# Side-chain changes in an antibody Fv modelled against ThiS

The target is the bacterial thiamine biosynthesis protein ThiS.

Target sequence: MKVRVLKLGHAAKEVEVGAGTTVEEALQASGIEQDGYSVTVNGVGANLSASTREGDVIALVPKVEGGN

Starting Fv, numbered sequentially along each chain: VH: QVQLVQSGAEVKKPGASVKVSCKASGYSFSDFVISWVRQAPGQGIEWMGWINAEDGDTNYAQKVQGRVTMTTDRSTSTAYMDLRSLRSDDTAVYYCARQIKVHVGDDLVIYGMSVWGQGTTVTVSS VL: DVVMTQSPLSLPVTLGQPASISCRSSQSLVDSEGNNELNWFQQRPGQSPRRLIYKASNRSSGVPDRFSGSGSGTDFTLKISRVEAEDVGFYYCMQDLQEPFTFGGGTKVEIK

This is the structural model for those sequences.
């Protein structure tokens, strides 16, 4: 199945993974670094342990911070 | 929920064999790789090999080559590790762990071990 | 085979103080995309290993911010910024760049 990983202004990658791949596993497969970002799936905050589905969009959203 | 549940503890004599099961749930079993590792008392972790649940392809660590057979039963979503000609230094906790398969260009790359079974203690003693 | 060497083997720490664990590989762990294929695992007493860090610096699900990974090539470090009682156990590095996948010898973290 195909899952997209987006880091706005930095990277976008589509990965082909098995059904039941977790958000964490899809992020690992993408090679996109998540440090300093929170994770959403289809616009909703998600646990890294949640399973992905066909066509899911994992978005890395900057955490609220004062100076990174 | 992705889960790996292993069979219970085993006590064996030298020269016997043991078959450990690893039942998967919460995902498409055939789309992933199952790795087997072991941890002897007071020692580190040793990778034993993996099986591709899609086609049954295997890759065994050389240390156990010839004594290990890894299989799957896709109808029950279960992986098996069969270790033969047991010796006392095979005493260990045996774990299954799920790995993902990813195509990177023309290459198939295996990542993970983010999901582990609970472990199966195998004791080999006379 | 890639040899993974951890130090120290035993690390007694005071609660609330930092801890640092080193892992060195016998060859570079950098893949063709520039990623360091180095993982850190925690094994609490009586439990299965739990992945803390993947690709040298990325925290896994449910891993507190006090854990951080760094390093590249052949030299890697796991840091715990403030050790808590629940951090007692063994820590292992592992490379998954090439088969056979190999683990470091482990580091025992204990409260002194």
């Amino acid at each position: 199945m195909k899952v997209r990983v987006l880091k706005l202004g930095h990277a976008a990658k589509e990965v082909e993974v098995g059904a039941g791949t977790t958000v964490e596993e899809a992020l690992q497969a993408s090679g996109i670094e998540q440090d300093g970002y929170s994770v959403t799936v289809n616009g909703v905050g998600a646990n890294l342990s949640a399973s992905t589905r066909e066509g899911d969009v994992i978005a890395l959203v900057p955490k609220v911070e004062g100076g990174n | 929920q992705v889960q790996l549940v292993q069979s219970g503890a085993e006590v064996k004599k030298p020269g016997a064999s043991v078959k450990v099961s690893c039942k998967a749930s919460g995902y498409s079993f055939s789309d992933f790789v199952i790795s087997w590792v072991r941890q002897a008392p007071g020692q580190g972790i040793e990778w034993m090999g993996w099986i591709n649940a899609e086609d049954g392809d295997t890759n065994y660590a050389q240390k156990v080559q010839g004594r290990v057979t890894m299989t799957t039963d896709r109808s029950t979503s279960t992986a098996y590790m069969d270790l033969r000609s047991l010796r006392s230094d095979d005493t260990a906790v045996y774990y299954c762990a799920r790995q993902i398969k990813v195509h990177v260009g023309d290459d198939l790359v295996i990542y993970g071990m983010s999901v582990w079974g609970q472990g199966t203690t195998v004791t080999v003693s006379s | 085979d890639v040899v993974m060497t951890q130090s120290p083997l035993s690390l007694p720490v005071t609660l609330g103080q930092p801890a640092s664990i080193s892992c060195r590989s016998s060859q570079s762990l950098v893949d063709s995309e520039g990623n360091n294929e180095l993982n850190w695992f925690q094994q609490r007493p009586g439990q299965s290993p739990r992945r803390l860090i993947y690709k040298a610096s990325n925290r896994s699900s449910g891993v507190p911010d006090r854990f951080s990974g760094s390093g590249s090539g052949t030299d890697f470090t796991l840091k715990i910024s403030r050790v808590e009682a629940e951090d007692v156990g063994f820590y292992y590095c592992m490379q998954d760049l090439q088969e056979p996948f190999t683990f470091g010898g482990g580091t025992k973290v204990e409260i002194k």

All structures and binding effects described here come from computation and have not been measured experimentally.

## Step 1: VH Tyr27→Asp

The VH Tyr27→Asp variant has lower predicted affinity than the baseline, which is the starting design. In CDR-H1, Tyr27 packs against target Gly20, whereas the variant yields no reliable pose. A glycine exposes backbone that a flat ring can cover, and a short, charged aspartate is probably a poor substitute.

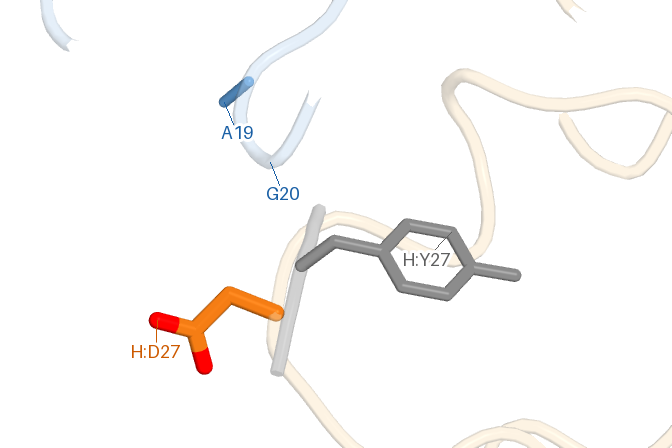
VH Tyr27→Asp near target Ala19 and Gly20, with the old side chain gray, the new one orange and target residues blue. These views use one predicted model apiece and draw its polar contacts as dashes; the text counts only contacts that most of the models share.

## Step 2: VH Ile100→His and VH Gly112→Leu

With VH Ile100→His and Gly112→Leu in place, predicted binding falls. These CDR-H3 positions face the target helix, where Ile100 rests on Glu25 and Gly112 grazes Gln28. The variant cannot be placed with confidence. Histidine may spoil the packing or leucine may crowd the helix, but their effects cannot be separated.

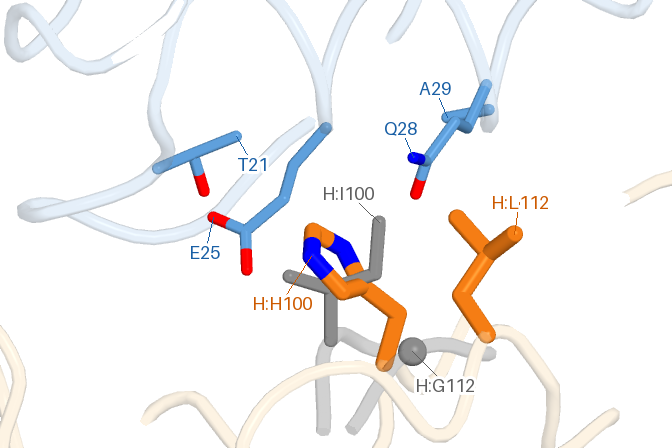
VH Ile100→His and Gly112→Leu with target Thr21, Glu25, Gln28 and Ala29.

## Step 3: VH Phe32→Tyr

The binder with VH Phe32→Tyr is predicted to underperform the baseline. Phe32 in CDR-H1 lies across the target loop of Gly18, Ala19, Gly20 and Thr21. Adding just a hydroxyl leaves the pose uncertain, suggesting a close fit with little tolerance for extra length or polarity.

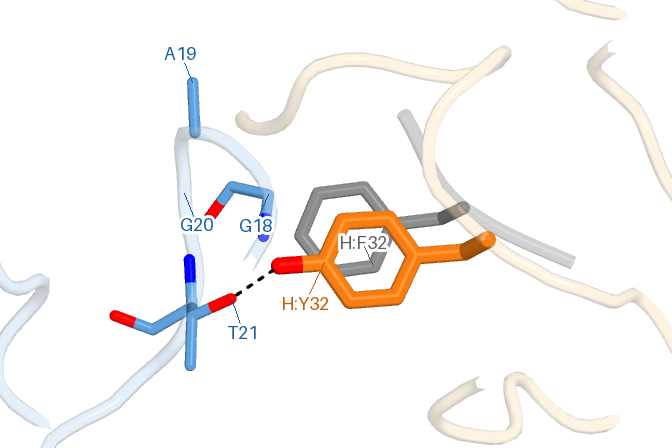
VH Phe32→Tyr with target Gly18, Ala19, Gly20 and Thr21.

## Step 4: VL Tyr54→Phe and VL Phe101→Trp

Combining VL Tyr54→Phe and Phe101→Trp increases predicted affinity, and both are carried forward. Framework position 54 packs against target Glu24 and Gln28 with either ring. Position 101, in CDR-L3, makes no lasting target contact before or after. The contacts therefore do not explain the gain or assign it to either change.

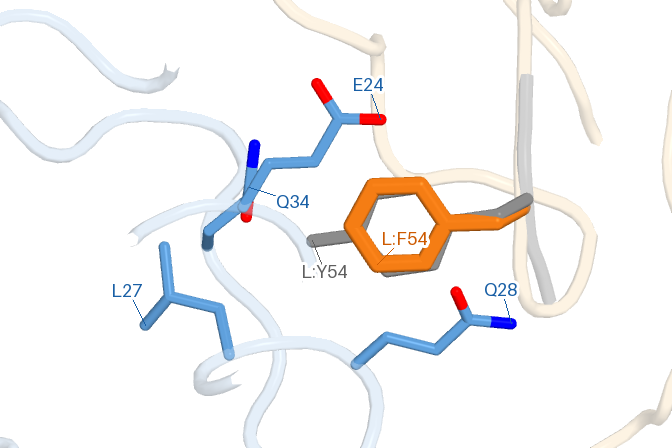
VL Tyr54→Phe with target Glu24, Leu27, Gln28 and Gln34.

## Step 5: VL Ser60→Pro

With VL Ser60→Pro, predicted binding falls sharply. Ser60 in CDR-L2 hydrogen-bonds to target Glu24, and no dependable pose emerges with proline. Proline removes the backbone NH and restricts the loop's geometry, which may disturb neighboring VL Arg59 and Ser61, both of which bond to the target through their backbones.

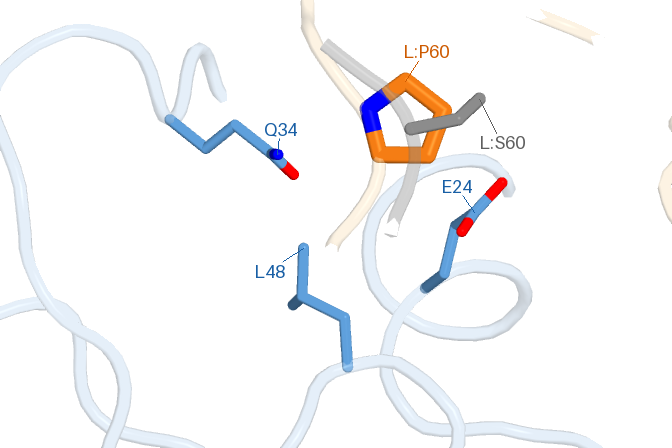
VL Ser60→Pro laid onto the earlier design's pose, with target Glu24, Gln34 and Leu48.

## Step 6: VH Lys101→Tyr and VL Phe54→Tyr

The binder with VH Lys101→Tyr and VL Phe54→Tyr roughly matches the baseline in predicted binding, and neither change is kept. VH position 101, in CDR-H3, only brushes target Glu16 with either residue. VL Tyr54 retains the packing on target Glu24 and Gln28 and adds a hydrogen bond to Gln34. Unless the two changes offset each other, either ring seems acceptable here.

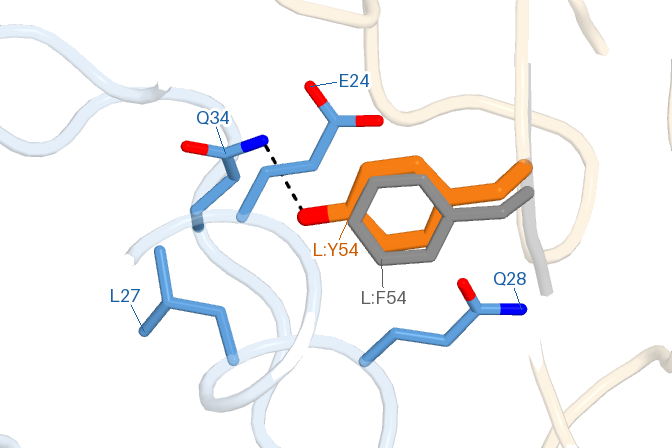
VL Phe54→Tyr with target Glu24, Leu27, Gln28 and Gln34.

## Step 7: VL Phe54→Ser

The VL Phe54→Ser variant has decreased predicted affinity. The ring that packed on target Glu24 and Gln28 is gone, and the complex is no longer modelled confidently. These polar target side chains have nonpolar stems, which serine is probably too small to cover.

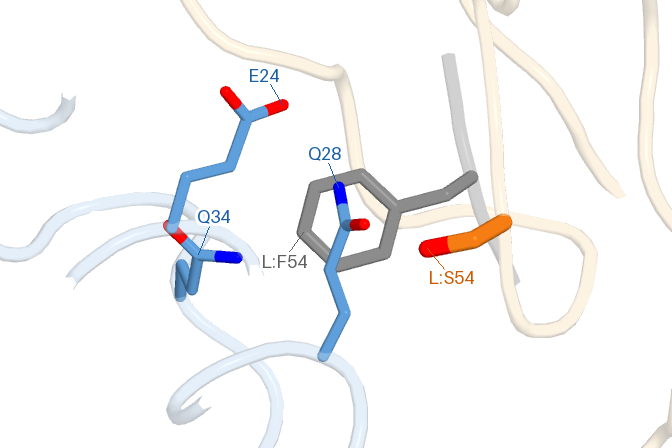
VL Phe54→Ser with target Glu24, Gln28 and Gln34.

## Step 8: VH Tyr111→Leu

With VH Tyr111→Leu in place, predicted binding rises, and this variant becomes the baseline. Tyr111 in CDR-H3 packs on target Gln28 and Ala29, while leucine packs only on Gln28. Since the gain comes without added contact, the smaller aliphatic side chain may simply sit more comfortably against the helix.

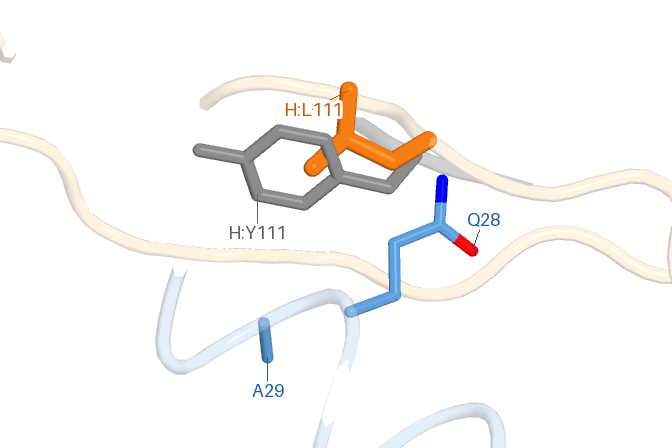
VH Tyr111→Leu with target Gln28 and Ala29.

## Step 9: VH Asp31→Asn and VH Ser114→Gly

The binder with VH Asp31→Asn and Ser114→Gly is predicted to bind less well than the baseline. In CDR-H1, Asn31 still packs on target Gly18 but lacks aspartate's hydrogen bond to the Ala19 backbone. In CDR-H3, glycine forfeits serine's bond to target Glu25.

VH Tyr27, Ser28 and Arg98 also lose contacts with target Ala19 and Gly20. New contacts from VH Phe32 to target Gly20 and from VH His103 to target Glu16 apparently fail to compensate. Either change could be responsible.

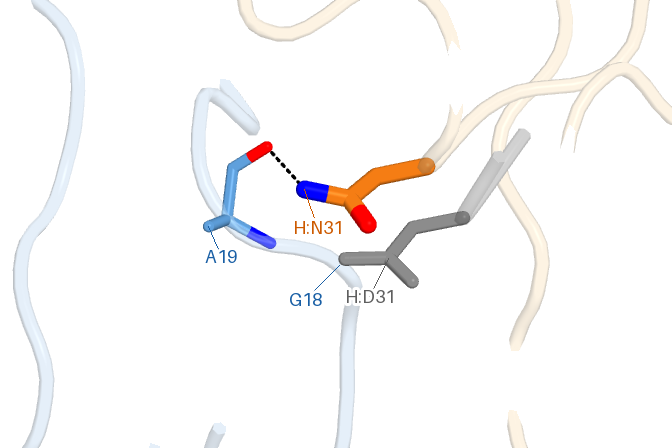
VH Asp31→Asn with target Gly18 and Ala19.

## Step 10: VH Arg98→Ser

Predicted affinity is greatly decreased in the VH Arg98→Ser variant. Arg98 in CDR-H3 ties two parts of the target together, hydrogen-bonding to the Gly20 backbone and forming a salt bridge with Glu25. Serine has neither the reach nor the charge for this, which probably explains why no convincing pose remains.

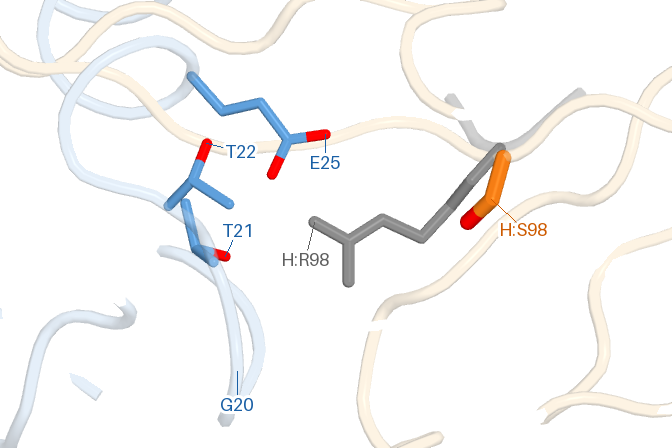
VH Arg98→Ser laid onto the earlier design's pose, with target Gly20, Thr21, Thr22 and Glu25.

## Step 11: VH Ser114→Lys

With VH Ser114→Lys, predicted binding falls. Serine's hydrogen bond to target Glu25 gives way to packing and a salt bridge with Glu24, to which VL Ser61 also gains a bond. However, VL Asn58 and Arg59 lose their hydrogen bonds to target Gln34. The new charge pair seems not to repay the disruption of the existing network.

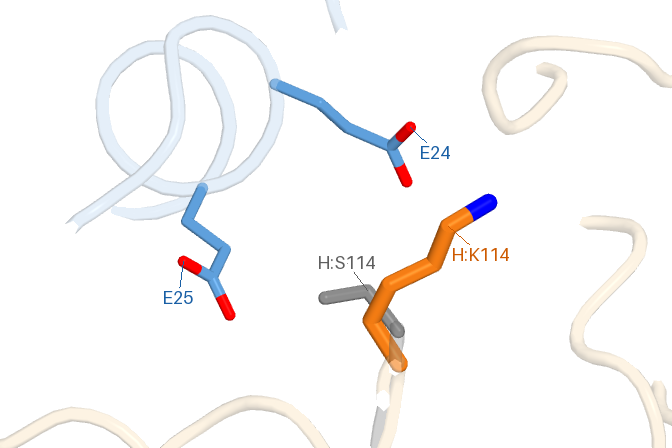
VH Ser114→Lys with target Glu24 and Glu25.

## Step 12: VH Asp31→Phe and VH Phe32→Lys

The binder with VH Asp31→Phe and Phe32→Lys is predicted to fall far short of the baseline. Phe31 holds neither of aspartate's contacts with target Gly18 and Ala19. Lys32 merely grazes Gly18, where the ring covered Gly18, Ala19 and Thr21.

The pose shifts: CDR-H3 gains contacts with target Lys13, Glu16 and Val17, while the salt bridges from VL Glu33 to target Lys13 and from VL Arg51 to target Glu24 break. Together, the changes appear to loosen the hold of CDR-H1 on the target loop.

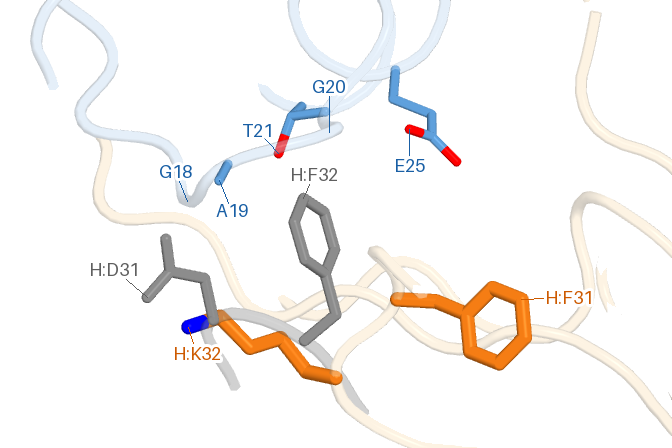
VH Asp31→Phe and Phe32→Lys with target Gly18, Ala19, Gly20, Thr21 and Glu25.

## Step 13: VL Ser60→Ala

The VL Ser60→Ala variant has increased predicted affinity and is adopted as the baseline. Alanine gives up the hydrogen bond to target Glu24 and only lightly touches Glu24 and Leu48, while VH Ser114 gains packing on target Glu25. The hydroxyl is thus dispensable, and the earlier proline result more likely reflects backbone constraint or ring bulk.

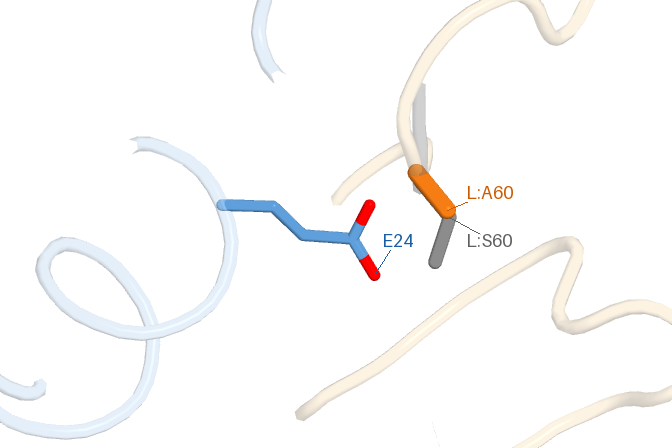
VL Ser60→Ala with target Glu24.

## Step 14: VH Ser28→Thr and VH Leu108→Tyr

With VH Ser28→Thr and Leu108→Tyr in place, predicted binding rises, and both enter the baseline. Thr28 in CDR-H1 preserves serine's packing and backbone-to-backbone hydrogen bond with target Ala19. Position 108 in CDR-H3 has no persistent target contact with either residue.

Elsewhere, VH His103 gains packing and a backbone hydrogen bond with target Glu16, and VH Phe32 packs on target Gly20. VH Ile100 and VL Lys55 lose packing on target Ala29 and Gly31, respectively. The benefit may be indirect and cannot be credited to either change alone.

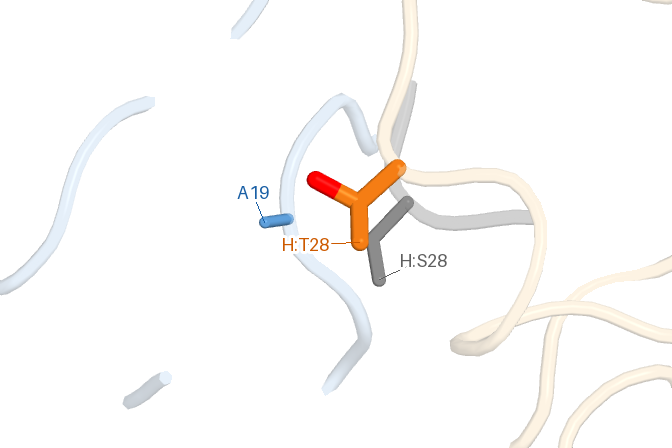
VH Ser28→Thr with target Ala19.

## Step 15: VL Ser57→Tyr

The binder with VL Ser57→Tyr is predicted to bind about as well as the baseline, and serine is retained. Its hydrogen bond from CDR-L2 to target Glu33 is replaced by a glancing tyrosine contact, and VL Lys55 regains packing on target Gly31. The serine bond appears to be minor or readily compensated.

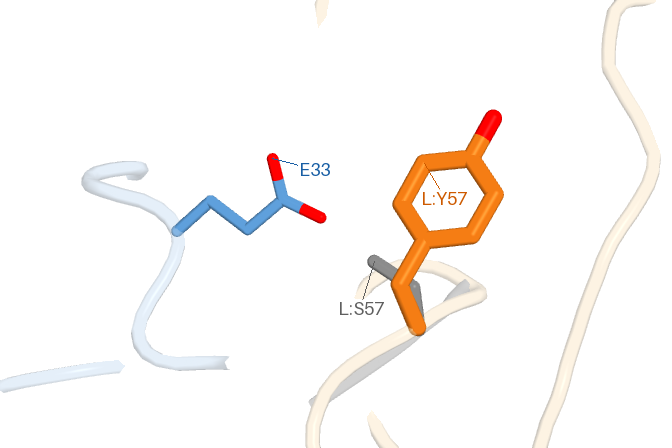
VL Ser57→Tyr with target Glu33.

## Step 16: VH Gly112→Arg

The VH Gly112→Arg variant shows a large decrease in predicted affinity. Glycine lies just within reach of target Gln28, and arginine leaves the binding mode unresolved. Although the nearby helix is acidic, this position probably lacks room for a large side chain or needs glycine's flexibility, consistent with the earlier variant containing leucine here.

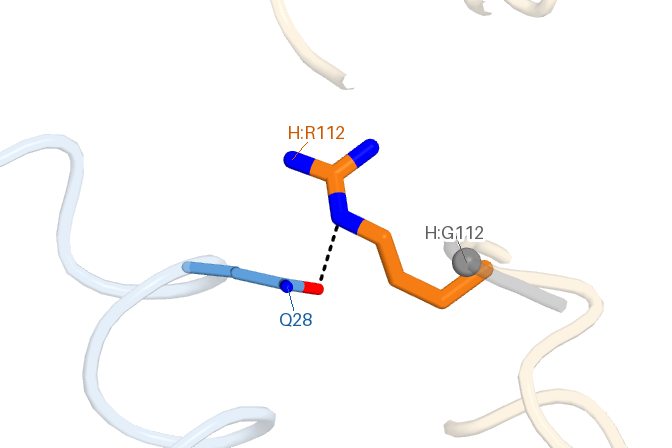
VH Gly112→Arg with target Gln28.

## Step 17: VL Phe54→Ile and VL Ser61→Thr

With VL Phe54→Ile and Ser61→Thr, predicted binding falls. Isoleucine packs on target Glu24 and Gln28 but misses Leu27, which phenylalanine reaches in this baseline. In CDR-L2, Thr61 keeps the backbone bond to target Glu24 and the packing on Leu48 and Ser49. It adds another bond to Glu24 but loses those to Asn47 and the Ser49 backbone.

VH Thr28 and Arg98 also lose their bonds to target Ala19 and Gly20. Either branched side chain might be nudging the Fv out of register.

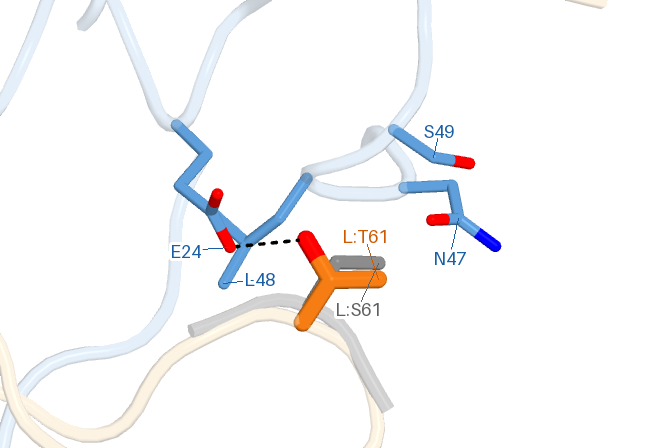
VL Ser61→Thr with target Glu24, Asn47, Leu48 and Ser49.

## Step 18: VH Leu111→Phe and VL Ala60→Phe

The binder with VH Leu111→Phe and VL Ala60→Phe is predicted to underperform the baseline by a wide margin. VH Phe111 packs on target Gln28 and Ala29, which leucine only skims in this baseline. VL Phe60 packs on target Gln28, leaving alanine's light contacts with Glu24 and Leu48.

The pose moves, and despite new contacts along target Val17 to Ala19, VH Thr28 loses Ala19 and VH Asp31 loses its packing on Gly18. Two added rings may overcrowd the helix, though their separate contributions are unknown.

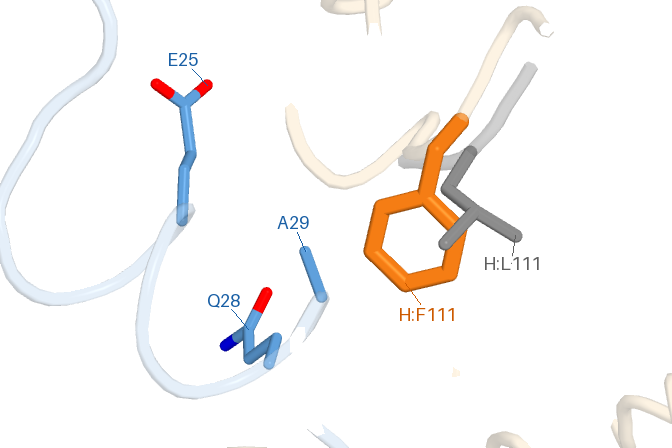
VH Leu111→Phe with target Glu25, Gln28 and Ala29.

## The final design and what ThiS favors

The best design is the baseline from step 14, which has a confidently modelled interface and is predicted to bind far better than the start. It carries VH Ser28→Thr, Leu108→Tyr and Tyr111→Leu, together with VL Tyr54→Phe, Ser60→Ala and Phe101→Trp.

Final sequences: VH: QVQLVQSGAEVKKPGASVKVSCKASGYTFSDFVISWVRQAPGQGIEWMGWINAEDGDTNYAQKVQGRVTMTTDRSTSTAYMDLRSLRSDDTAVYYCARQIKVHVGDDYVILGMSVWGQGTTVTVSS VL: DVVMTQSPLSLPVTLGQPASISCRSSQSLVDSEGNNELNWFQQRPGQSPRRLIFKASNRASGVPDRFSGSGSGTDFTLKISRVEAEDVGFYYCMQDLQEPWTFGGGTKVEIK

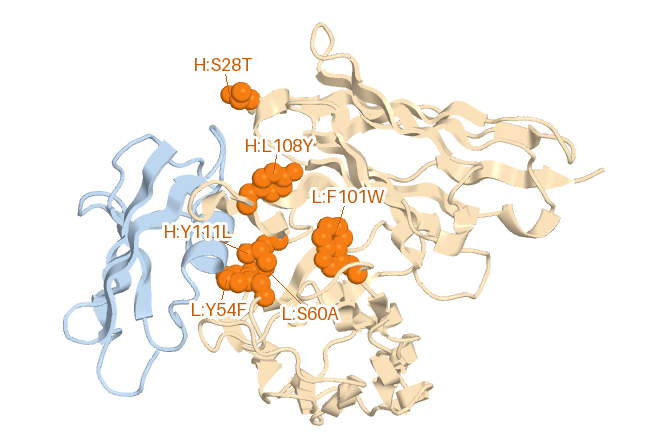
The final complex, with the target pale blue, the binder pale orange and side chains that differ from the start shown as orange spheres.

At the target loop from Gly18 to Thr21, the predictions favor aromatic cover from VH Tyr27 and Phe32, supported by hydrogen bonds from VH Thr28 and Asp31. VH Arg98 supplies the long, positive side chain that links this loop to target Glu25.

Along the target helix from Glu24 to Ala29, they favor an aromatic ring at VL 54, leucine at VH 111, serine at VH 114 and glycine at VH 112. VH Ile100 packing and the VL Arg51 salt bridge persist here, though neither is tested alone. In CDR-L2, small residues are preferred, with alanine at VL 60 and, less certainly, serine at VL 61 beside target Asn47 to Ser49.

The predictions disfavor proline at VL 60, a hydroxyl on the VH 32 ring, and extra bulk or positive charge at VH 112 and 114. Above all, they favor side chains that let the Fv engage the loop and helix together, over new local contacts that displace it.